Minibinder design against a DUF86 domain-containing protein from Bacillales

Target sequence: MYFVDLKRLETRLAYYEELLQEFSELNQGDIQNQQRSLERITHMLLEVMMDVGNQMIDGFIMRDPGSYDDIMDILVDEKVISKENGKSIKKLIPWRKELLQNYTELDASALYFAYKRECDALMQFPARVRTYIEQEMGPVSAFLPQKE

Starting binder, 75 residues: MTLEEVRREIAEFRAILEGDDAEILAKNRPRLLKLFINFYALVDQGKVTSAEYDEVGAALENVKRRMRKKARALQ

The predicted pose of the binder on its target:
């Protein structure tokens, strides 16, 4: 009904926040015993960010992306996320190939610490998205939510 | 805004999309966002028949897709 499906977007953000909590609960000293959880959590953190990014791009009529990297670049250009956070998240995108294709030789410790290093950007992402939506839809959203 | 005004705006966007001026496209993006909001407000107010929704909604989605594609091409 609305040009942006806010219920679906919020569901995605809530799931992303659950994954962040689960990531924070991983035992750094025992990554090998938690490798399947680590793989699932880190992979889905990326996929949800890309899905949210695509939903934002479509709903707010941003330019079409050419790649996962470009999704982040578009969000930076539109000021959804900072340039620094965009650079930070893009460092994690190559891990998608490792998780999908090179999983028999995955370096679990390298994966864990790569995500841990970028944790500030990962943690800011849902709040940044919500802030952008509030700023772009705030006056309209204040008059429209009663329609649900 | 009326449904006829929505149709007029769609025609104007189609004309804009025949050109390759990135600045004009960027200036008109907020206007297209507003057009979507206005159209769905008419739908919620019961001012749009099912046939009109199919016709005008599809035209709006087409303009949106063309706008995004051209914005990428002119990047």
């Amino acid at each position: 009904m609305y040009f942006v499906d806010l219920k679906r977007l919020e569901t995605r953000l809530a799931y992303y926040e659950e994954l962040l909590q689960e990531f924070s609960e991983l035992n750094q000293g025992d990554i090998q015993n938690q490798q399947r959880s680590l793989e699932r959590i880190t992979h889905m953190l990326l996929e949800v960010m890309m899905d949210v990014g695509n939903q934002m791009i479509d709903g707010f009529i941003m330019r079409d992306p050419g790649s996962y990297d470009d999704i982040m670049d578009i969000l930076v250009d539109e000021k959804v996320i900072s340039k620094e956070n965009g650079k930070s998240i893009k460092k994690l995108i190559p891990w998608r190939k490792e998780l999908l294709q090179n999983y028999t030789e995955l370096d679990a410790s390298a994966l864990y610490f790569a995500y841990k290093r970028e944790c500030d950007a990962l943690m800011q992402f849902p709040a940044r998205v919500r802030t952008y939506i509030e700023q772009e839809m705030g006056p309209v959203s204040a008059f429209l939510p009663q329609k649900e | 805004m009326t449904l006829e005004e929505v149709r007029r705006e769609i025609a104007e966007f189609r004309a804009i999309l025949e050109g390759d001026d990135a600045e004009i496209l960027a200036k008109n993006r907020p206007r297209l966002l507003k057009l979507f909001i206005n159209f769905y407000a008419l739908v919620d107010q019961g001012k749009v028949t099912s046939a009109e929704y199919d016709e005008v909604g599809a035209a709006l989605e087409n303009v949106k897709r063309r706008m995004r594609k051209k914005a990428r091409a002119l990047q």

The site centred on target residues Ile57 to Gly66, which run from a helix into a loop. The target's N-terminal Met1, Tyr2 and Phe3 and its helical Glu78 and Tyr132 also bordered it. The binder faced this surface with helices 2 and 3. All structures and outcomes were computed, and none was measured.

Each trial edited the reference, meaning the best design so far. Target residues are introduced as such, and all other residues belong to the binder.

Trial 1. L33F enlarged a helix 2 leucine that lay against target Phe60 and Ile61, and A58G changed a helix 3 alanine with no lasting target contact. The pair was predicted to be strongly deleterious. Phe33 reached target Phe3, Phe60 and Met137 but left Ile61, while Gly58 stayed clear of the target. The lost hydrophobic contact may have mattered, though neither edit was isolated.

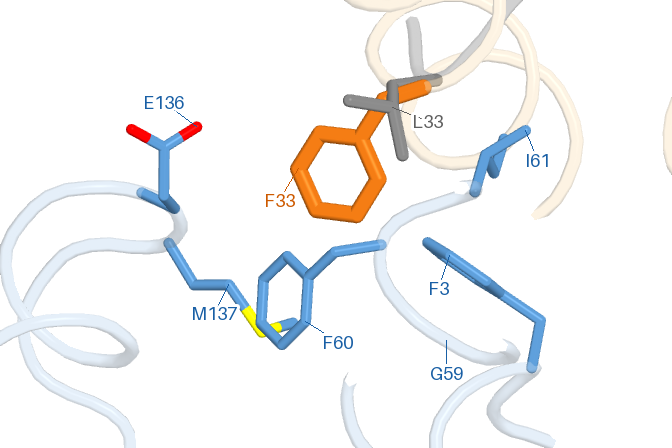
L33F beside target Phe3, Phe60, Ile61 and Met137, with the old side chain gray, the new one orange and target residues blue. The close-ups each come from a single predicted structure, whose polar contacts are dashed; the discussion ignores those that don't recur across predictions.

Trial 2. L32S, L33P, K64Q and R68K came together. Both leucines had rested on target Ile61, and Lys64 had formed a salt bridge with target Asp58. Arg68 had lain along the target loop, pairing with its Asp58 and Asp64. The modelled interface deteriorated sharply, and no reliable binding mode emerged. Proline may have disrupted helix 2, but the edits also removed hydrophobic surface and a positive charge.

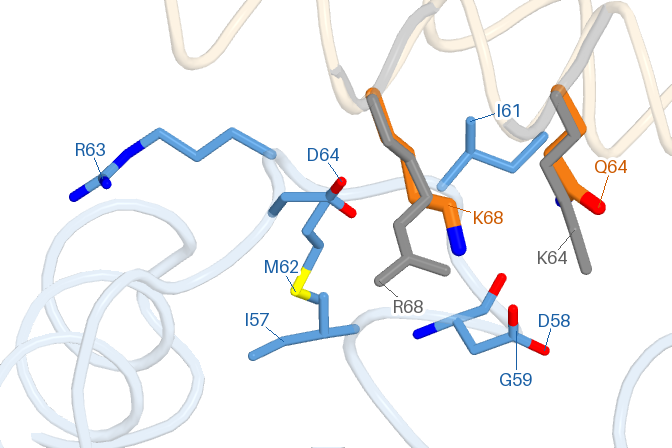
R68K and K64Q, overlaid on the reference pose, near target Asp58, Ile61 and Asp64.

Trial 3. D44M replaced a helix 2 aspartate with no consistent target contact. R68H replaced the arginine that paired with target Asp58 and Asp64 and hydrogen-bonded to the backbone of target Met62. These edits were expected to hurt badly, and the binder could not be placed with confidence. Histidine is shorter and mostly uncharged, so it probably could not span the two carboxylates.

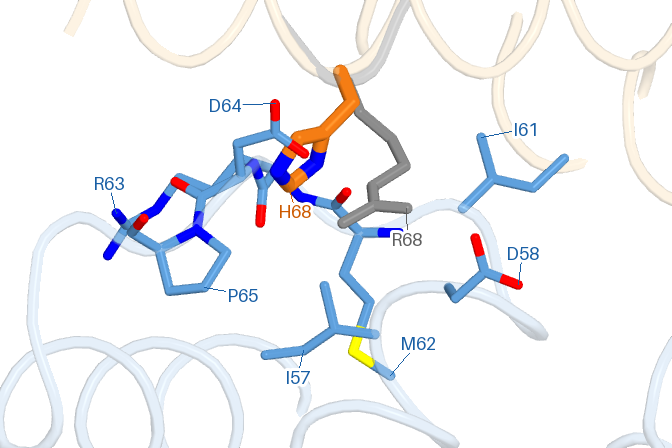
R68H, overlaid on the reference pose, near target Asp58, Met62 and Asp64.

Trial 4. The edits were D20N, E23D, L33F and K69R. Loop residue Asp20 and helix 2 residue Glu23 had no regular target partner. Leu33 had rested on target Phe60 and Ile61, and Lys69 had only grazed target Asp64. The set was predicted to be beneficial, and all four edits entered the reference. Phe33 added target Phe3 while keeping Phe60 and, unlike in trial 1, Ile61. The other three positions kept their earlier roles. Fuller coverage of the hydrophobic patch was a plausible cause, but L33F was not tested alone.

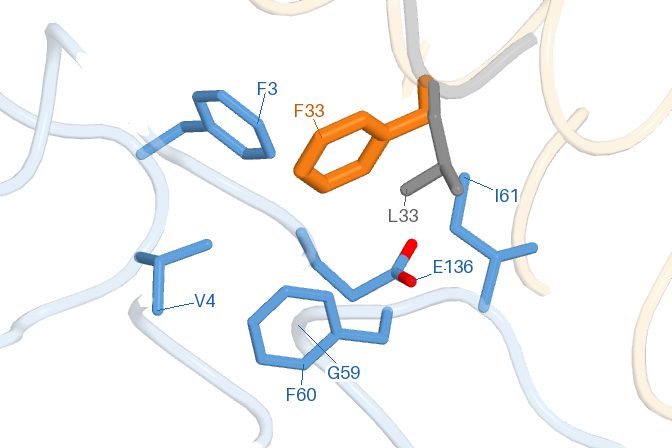
L33F among target Phe3, Phe60 and Ile61.

Trial 5. L32A shortened a leucine that contacted target Ile61. D44F replaced an aspartate that, in the new reference, touched target Met1 and hydrogen-bonded to its backbone. The prediction was severely damaging, with no dependable pose. Alanine probably left target Ile61 less covered, and a phenylalanine side chain cannot make the aspartate's hydrogen bond.

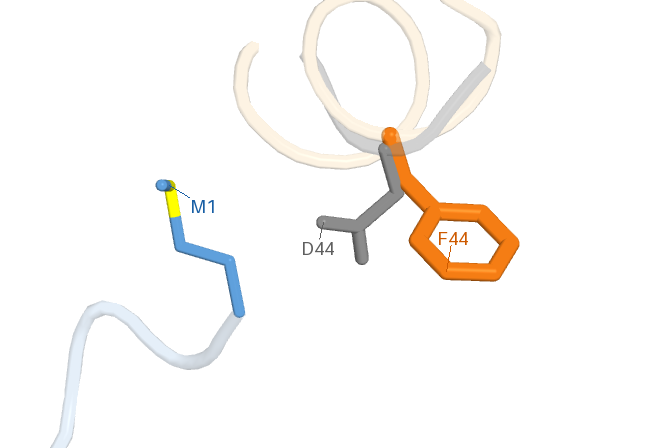
D44F, overlaid on the reference pose, beside target Met1.

Trial 6. A11E and F13H in helix 1 and I24L in helix 2 changed residues outside the interface. F33Y added a hydroxyl to the ring that sat on target Phe3, Phe60 and Ile61. The modelled interface deteriorated greatly. Tyr33 hydrogen-bonded to target Glu136 and traded target Phe3 for Tyr2, and Met67 gained contact with target Ile61. However, Phe36 and Tyr40 also lost target Phe3, and Arg29 lost its bond to the backbone of target Ile61. The new polar contact apparently did not repay these losses, though the outlying edits may have contributed.

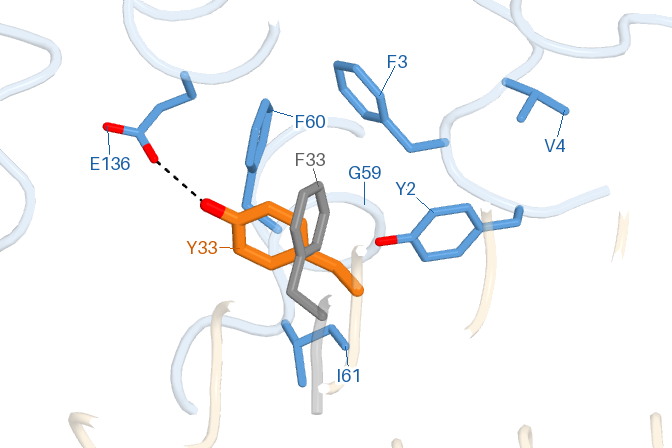
F33Y near target Tyr2, Phe3, Phe60, Ile61 and Glu136.

Trial 7. R29K altered the helix 2 arginine that bonded to the backbone of target Phe60 and Ile61 and paired with target Glu78. R72Q altered the helix 3 arginine that lay on target Asp64 and bonded to the backbone of target Pro65. Together they were expected to hurt greatly, and the complex had no convincing arrangement. Lysine keeps the charge but lacks arginine's broad array of hydrogen-bond donors, while glutamine gives up charge and reach.

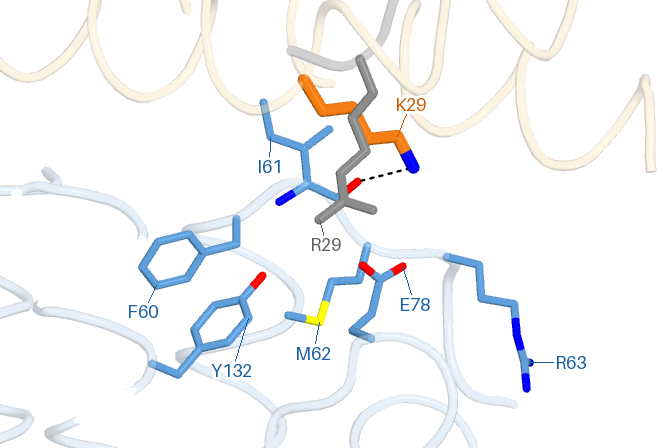
R29K near target Phe60, Ile61 and Glu78.

Trial 8. K64G, R72L and Q75I changed helix 3 and the C-terminus. Lys64 had paired with target Asp58, Arg72 had bonded to the backbone of target Pro65, and Gln75 had hydrogen-bonded to target Arg63. The combination was predicted to be highly deleterious, leaving the binder's position unresolved. None of the new side chains can form those polar bonds, and glycine may also have loosened the helix.

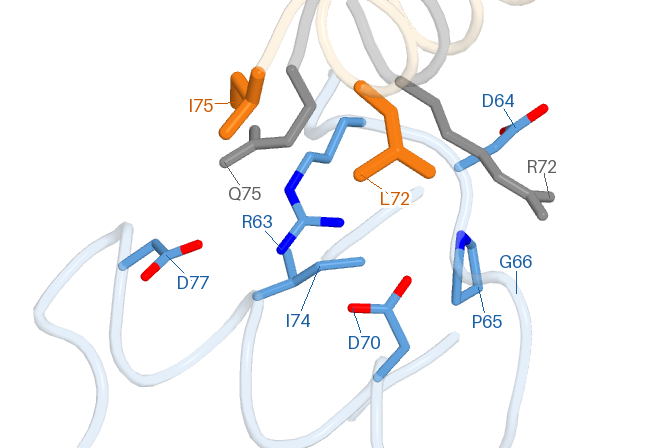
R72L and Q75I, overlaid on the reference pose, near target Arg63, Asp64 and Pro65.

Trial 9. This trial combined L32N, F36W, I37L and R68Q. Leu32 had covered target Ile61, Ile37 had covered target Phe3, and Phe36 had touched both. Arg68 had paired with target Asp58 and Asp64. The edits were predicted to be very damaging, and no trustworthy pose was found. Polar asparagine on a hydrophobic patch and neutral glutamine between two acids were both likely mismatches, so little could be inferred about Trp36 or Leu37.

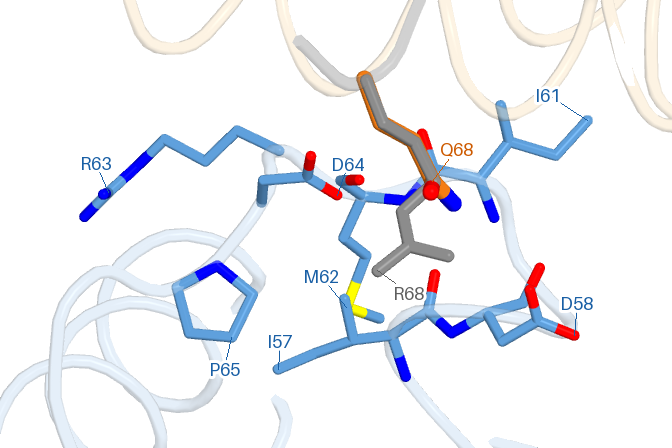
R68Q, overlaid on the reference pose, near target Asp58, Met62 and Asp64.

Trial 10. F33I and Y40V replaced two aromatic residues that shared target Phe3. R68Y and Q75Y replaced the partner of target Asp58 and Asp64 and the partner of target Arg63, respectively. The modelled interface deteriorated steeply and had no well-defined geometry. The smaller branched residues probably covered less of the patch, and Tyr68 offered the aspartates no countercharge.

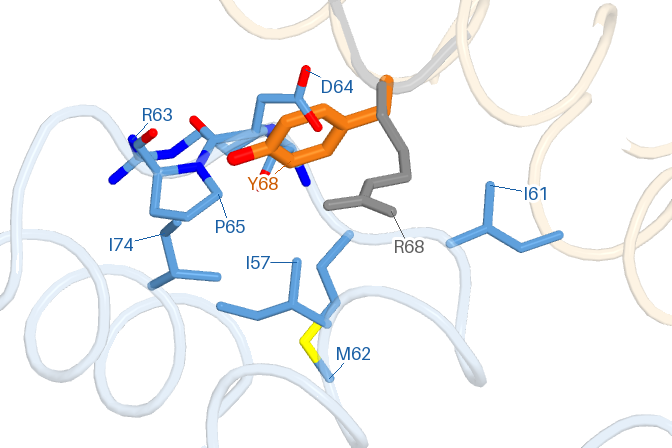
R68Y, overlaid on the reference pose, near target Ile61, Arg63 and Asp64.

Trial 11. F33L, I37G and Y40F changed three residues that contacted target Phe3, and R68K changed the arginine between target Asp58 and Asp64. A large deleterious effect was predicted. Leu33 kept the same partners, but Gly37 only brushed target Ser141, and Phe40 lay on target Met1 and Tyr2 without Phe3. Lys68 bonded to the backbone of target Ile57 and Met62 and paired with target Asp64, but not Asp58. Lys64 leaned further onto target Asp58, while Arg29 lost its bond to the backbone of target Ile61. Both the hydrophobic packing and the charge network seemed thinner.

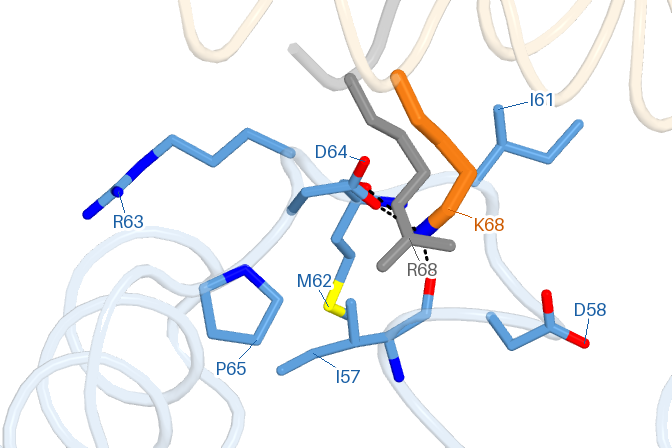
R68K near target Ile57, Asp58, Met62 and Asp64.

Trial 12. I37F and Y40V changed the bulk of two neighbours of target Phe3. K64N replaced the lysine that paired with target Asp58 and touched target Ile61. The trio was expected to hurt substantially, and the binder found no clear seat. Moving the ring from position 40 to 37 may have spoiled the fit, and short, neutral asparagine could not keep the salt bridge.

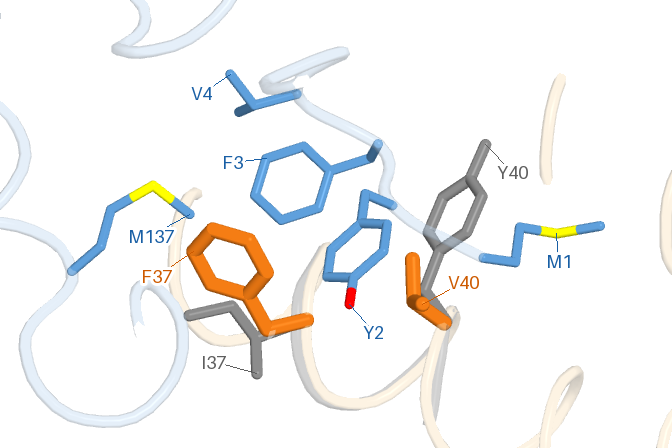
I37F and Y40V, overlaid on the reference pose, near target Met1, Tyr2 and Phe3.

Trial 13. Y40N removed a ring that lay on target Met1 and Phe3, and Q75S shortened the hydrogen-bond partner of target Arg63. The modelled interface deteriorated markedly. Asn40 kept only target Met1, Ser75 scarcely reached target Arg63, and Phe33 slipped off target Ile61. Tyr53 gained a bond to the backbone of target Met1, and Glu61 no longer sat near the like charge of target Asp58. Those gains apparently did not offset the losses at both ends of the site.

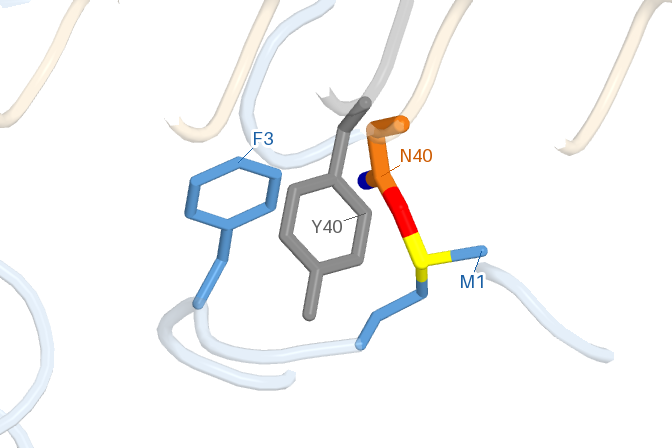
Y40N beside target Met1 and Phe3.

Trial 14. F13V in helix 1 was combined with A58G and R65K in helix 3. None of the old residues had held a contact with the target. The set was predicted to be advantageous and was carried forward. The new residues also stayed off the target, so contacts did not explain the gain. Phe33 and Gly58 were now together, as in trial 1, which suggested that their effect depended on the surrounding sequence.

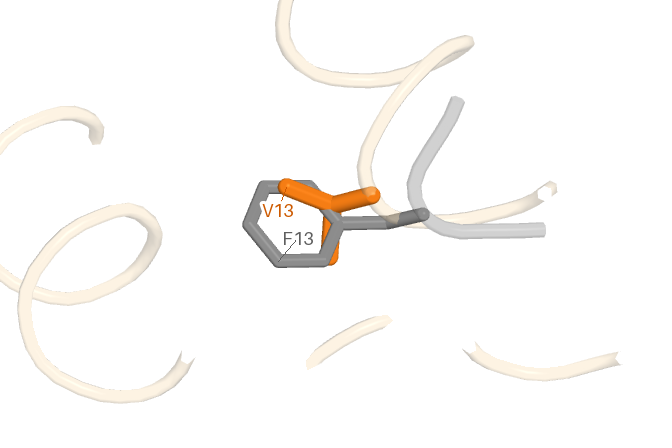
F13V, with no target residue close enough to be drawn.

Trial 15. Y40M replaced the ring on target Met1 and Phe3 with a flexible chain, and Q75N shortened the amide that bonded to target Arg63. Heavy damage was predicted, with no settled binding mode. As in trial 13, losing the ring, the glutamine's reach or both was the likely cause.

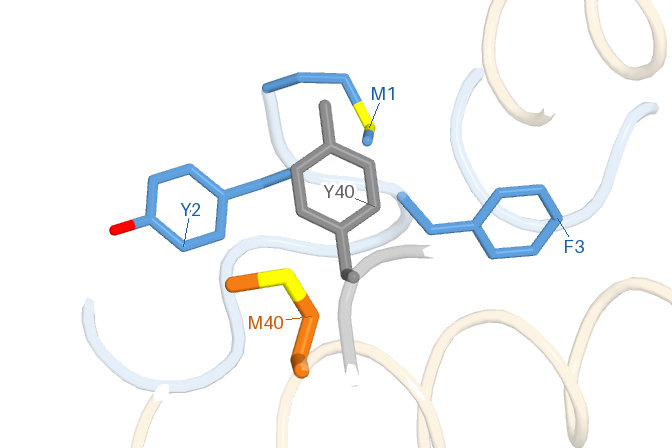
Y40M, overlaid on the reference pose, near target Met1, Tyr2 and Phe3.

Trial 16. V63A and A73E changed two helix 3 residues with no persistent target contact. The modelled interface improved, and both edits joined the reference. Neither new residue engaged the target, but Lys64 now lay against target Asp58 as well as pairing with it. Alanine favours helices more than valine does, which may have steadied helix 3, although the contacts offered little explanation.

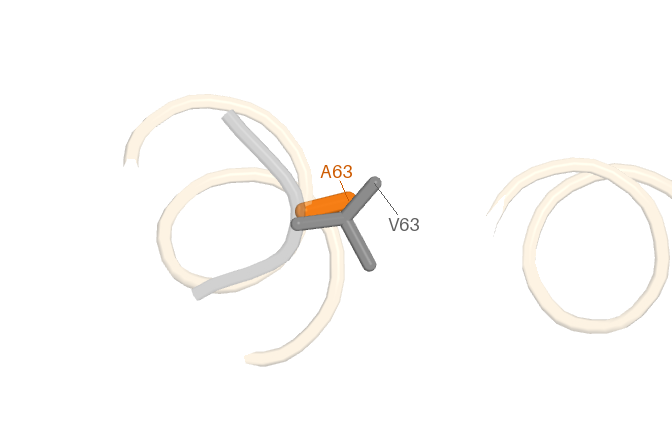
V63A, with no target residue near enough to appear.

Trial 17. R29K again replaced the arginine bonded to the backbone of target Phe60 and Ile61, this time with R69K at a position that merely skimmed target Asp64. The pair was expected to hurt, though less than the edits of trial 7. Lys29 still touched target Ile61 and paired with target Glu78, but the backbone hydrogen bonds were gone. Lys69 remained marginal. Charge alone therefore seemed insufficient at position 29.

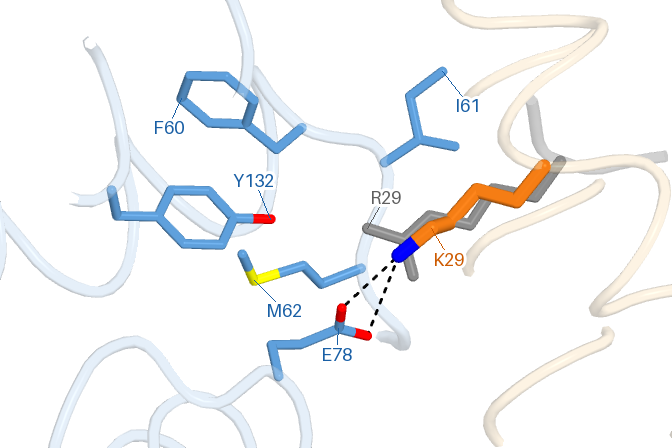
R29K beside target Phe60, Ile61 and Glu78.

Trial 18. I37V and M67L trimmed or reshaped side chains that rested on target Phe3 and Ile61, respectively. R72E reversed the charge of the residue that lay on target Asp64 and bonded to the backbone of target Pro65. The result was predicted to be strongly deleterious, and the docking became uncertain. Repulsion between Glu72 and target Asp64 was a likely factor, possibly compounded by poorer packing.

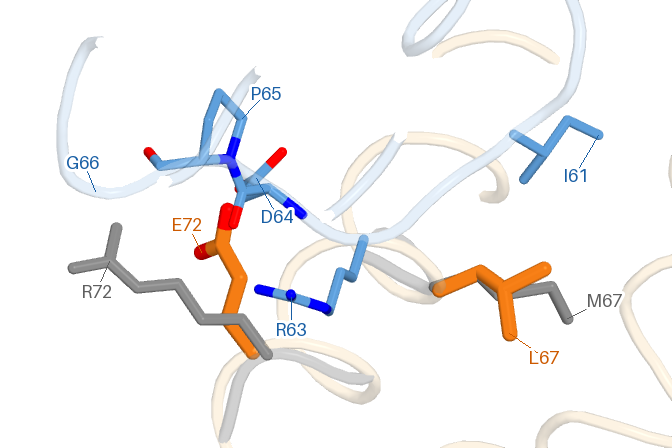
R72E and M67L, overlaid on the reference pose, near target Ile61, Asp64 and Pro65.

Trial 19. The edits were R29Y, F33I and R69Y. Arg29 had held target Glu78 and the backbone of target Phe60 and Ile61, Phe33 had filled the hydrophobic patch, and Arg69 had hardly met target Asp64. The modelled interface deteriorated severely, and no credible pose remained. Tyrosine could not supply the salt bridge at position 29, and isoleucine probably reached less of the patch than phenylalanine.

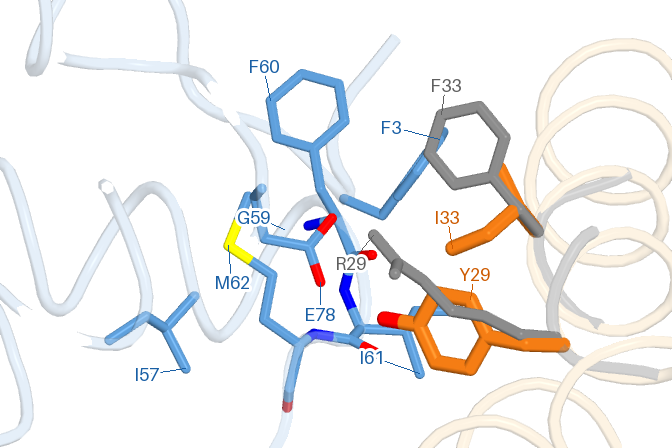
R29Y and F33I, overlaid on the reference pose, near target Phe3, Phe60, Ile61 and Glu78.

The best design was the reference from trial 16: MTLEEVRREIAEVRAILEGNDADILAKNRPRLFKLFINFYALVDQGKVTSAEYDEVGGALENAKKRMRRKARELQ

It carried F13V, D20N, E23D, L33F, A58G, V63A, R65K, K69R and A73E. Its interface was modelled with confidence and was predicted to be far better than that of the starting design.

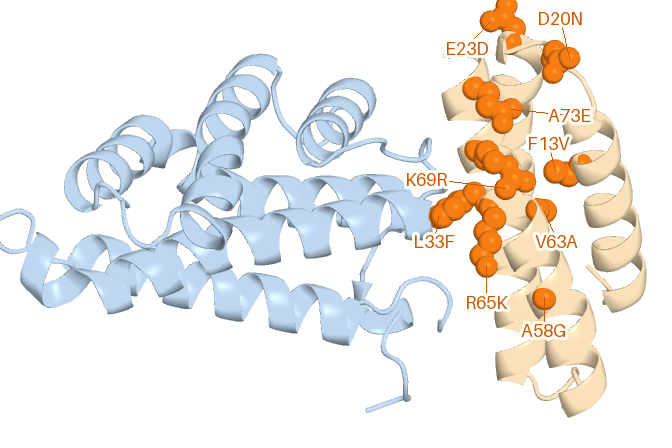
The final complex, with the target pale blue, the binder pale orange and side chains that differ from the start shown as orange spheres.

The predictions favoured a hydrophobic face over target Phe3, Phe60 and Ile61. Phe33 spanned this patch, supported by aromatic Phe36 and Tyr40 and aliphatic Leu32, Ile37 and Met67. Around it they favoured long, positively charged side chains. Arg29 met target Glu78 and the nearby backbone, Lys64 met target Asp58, Arg68 bridged target Asp58 and Asp64, and Arg72 reached the backbone of target Pro65. Ala71 and the long amide of Gln75 lay against target Arg63.

The predictions disfavoured variants with smaller or more polar residues on the hydrophobic face, lysine in place of Arg29 or Arg68, neutral or acidic replacements for the basic anchors, or a replacement for Gln75. Apart from L33F, the retained edits lay at the margin of the interface or outside it. Because every trial combined edits, these preferences for individual positions remained inferences.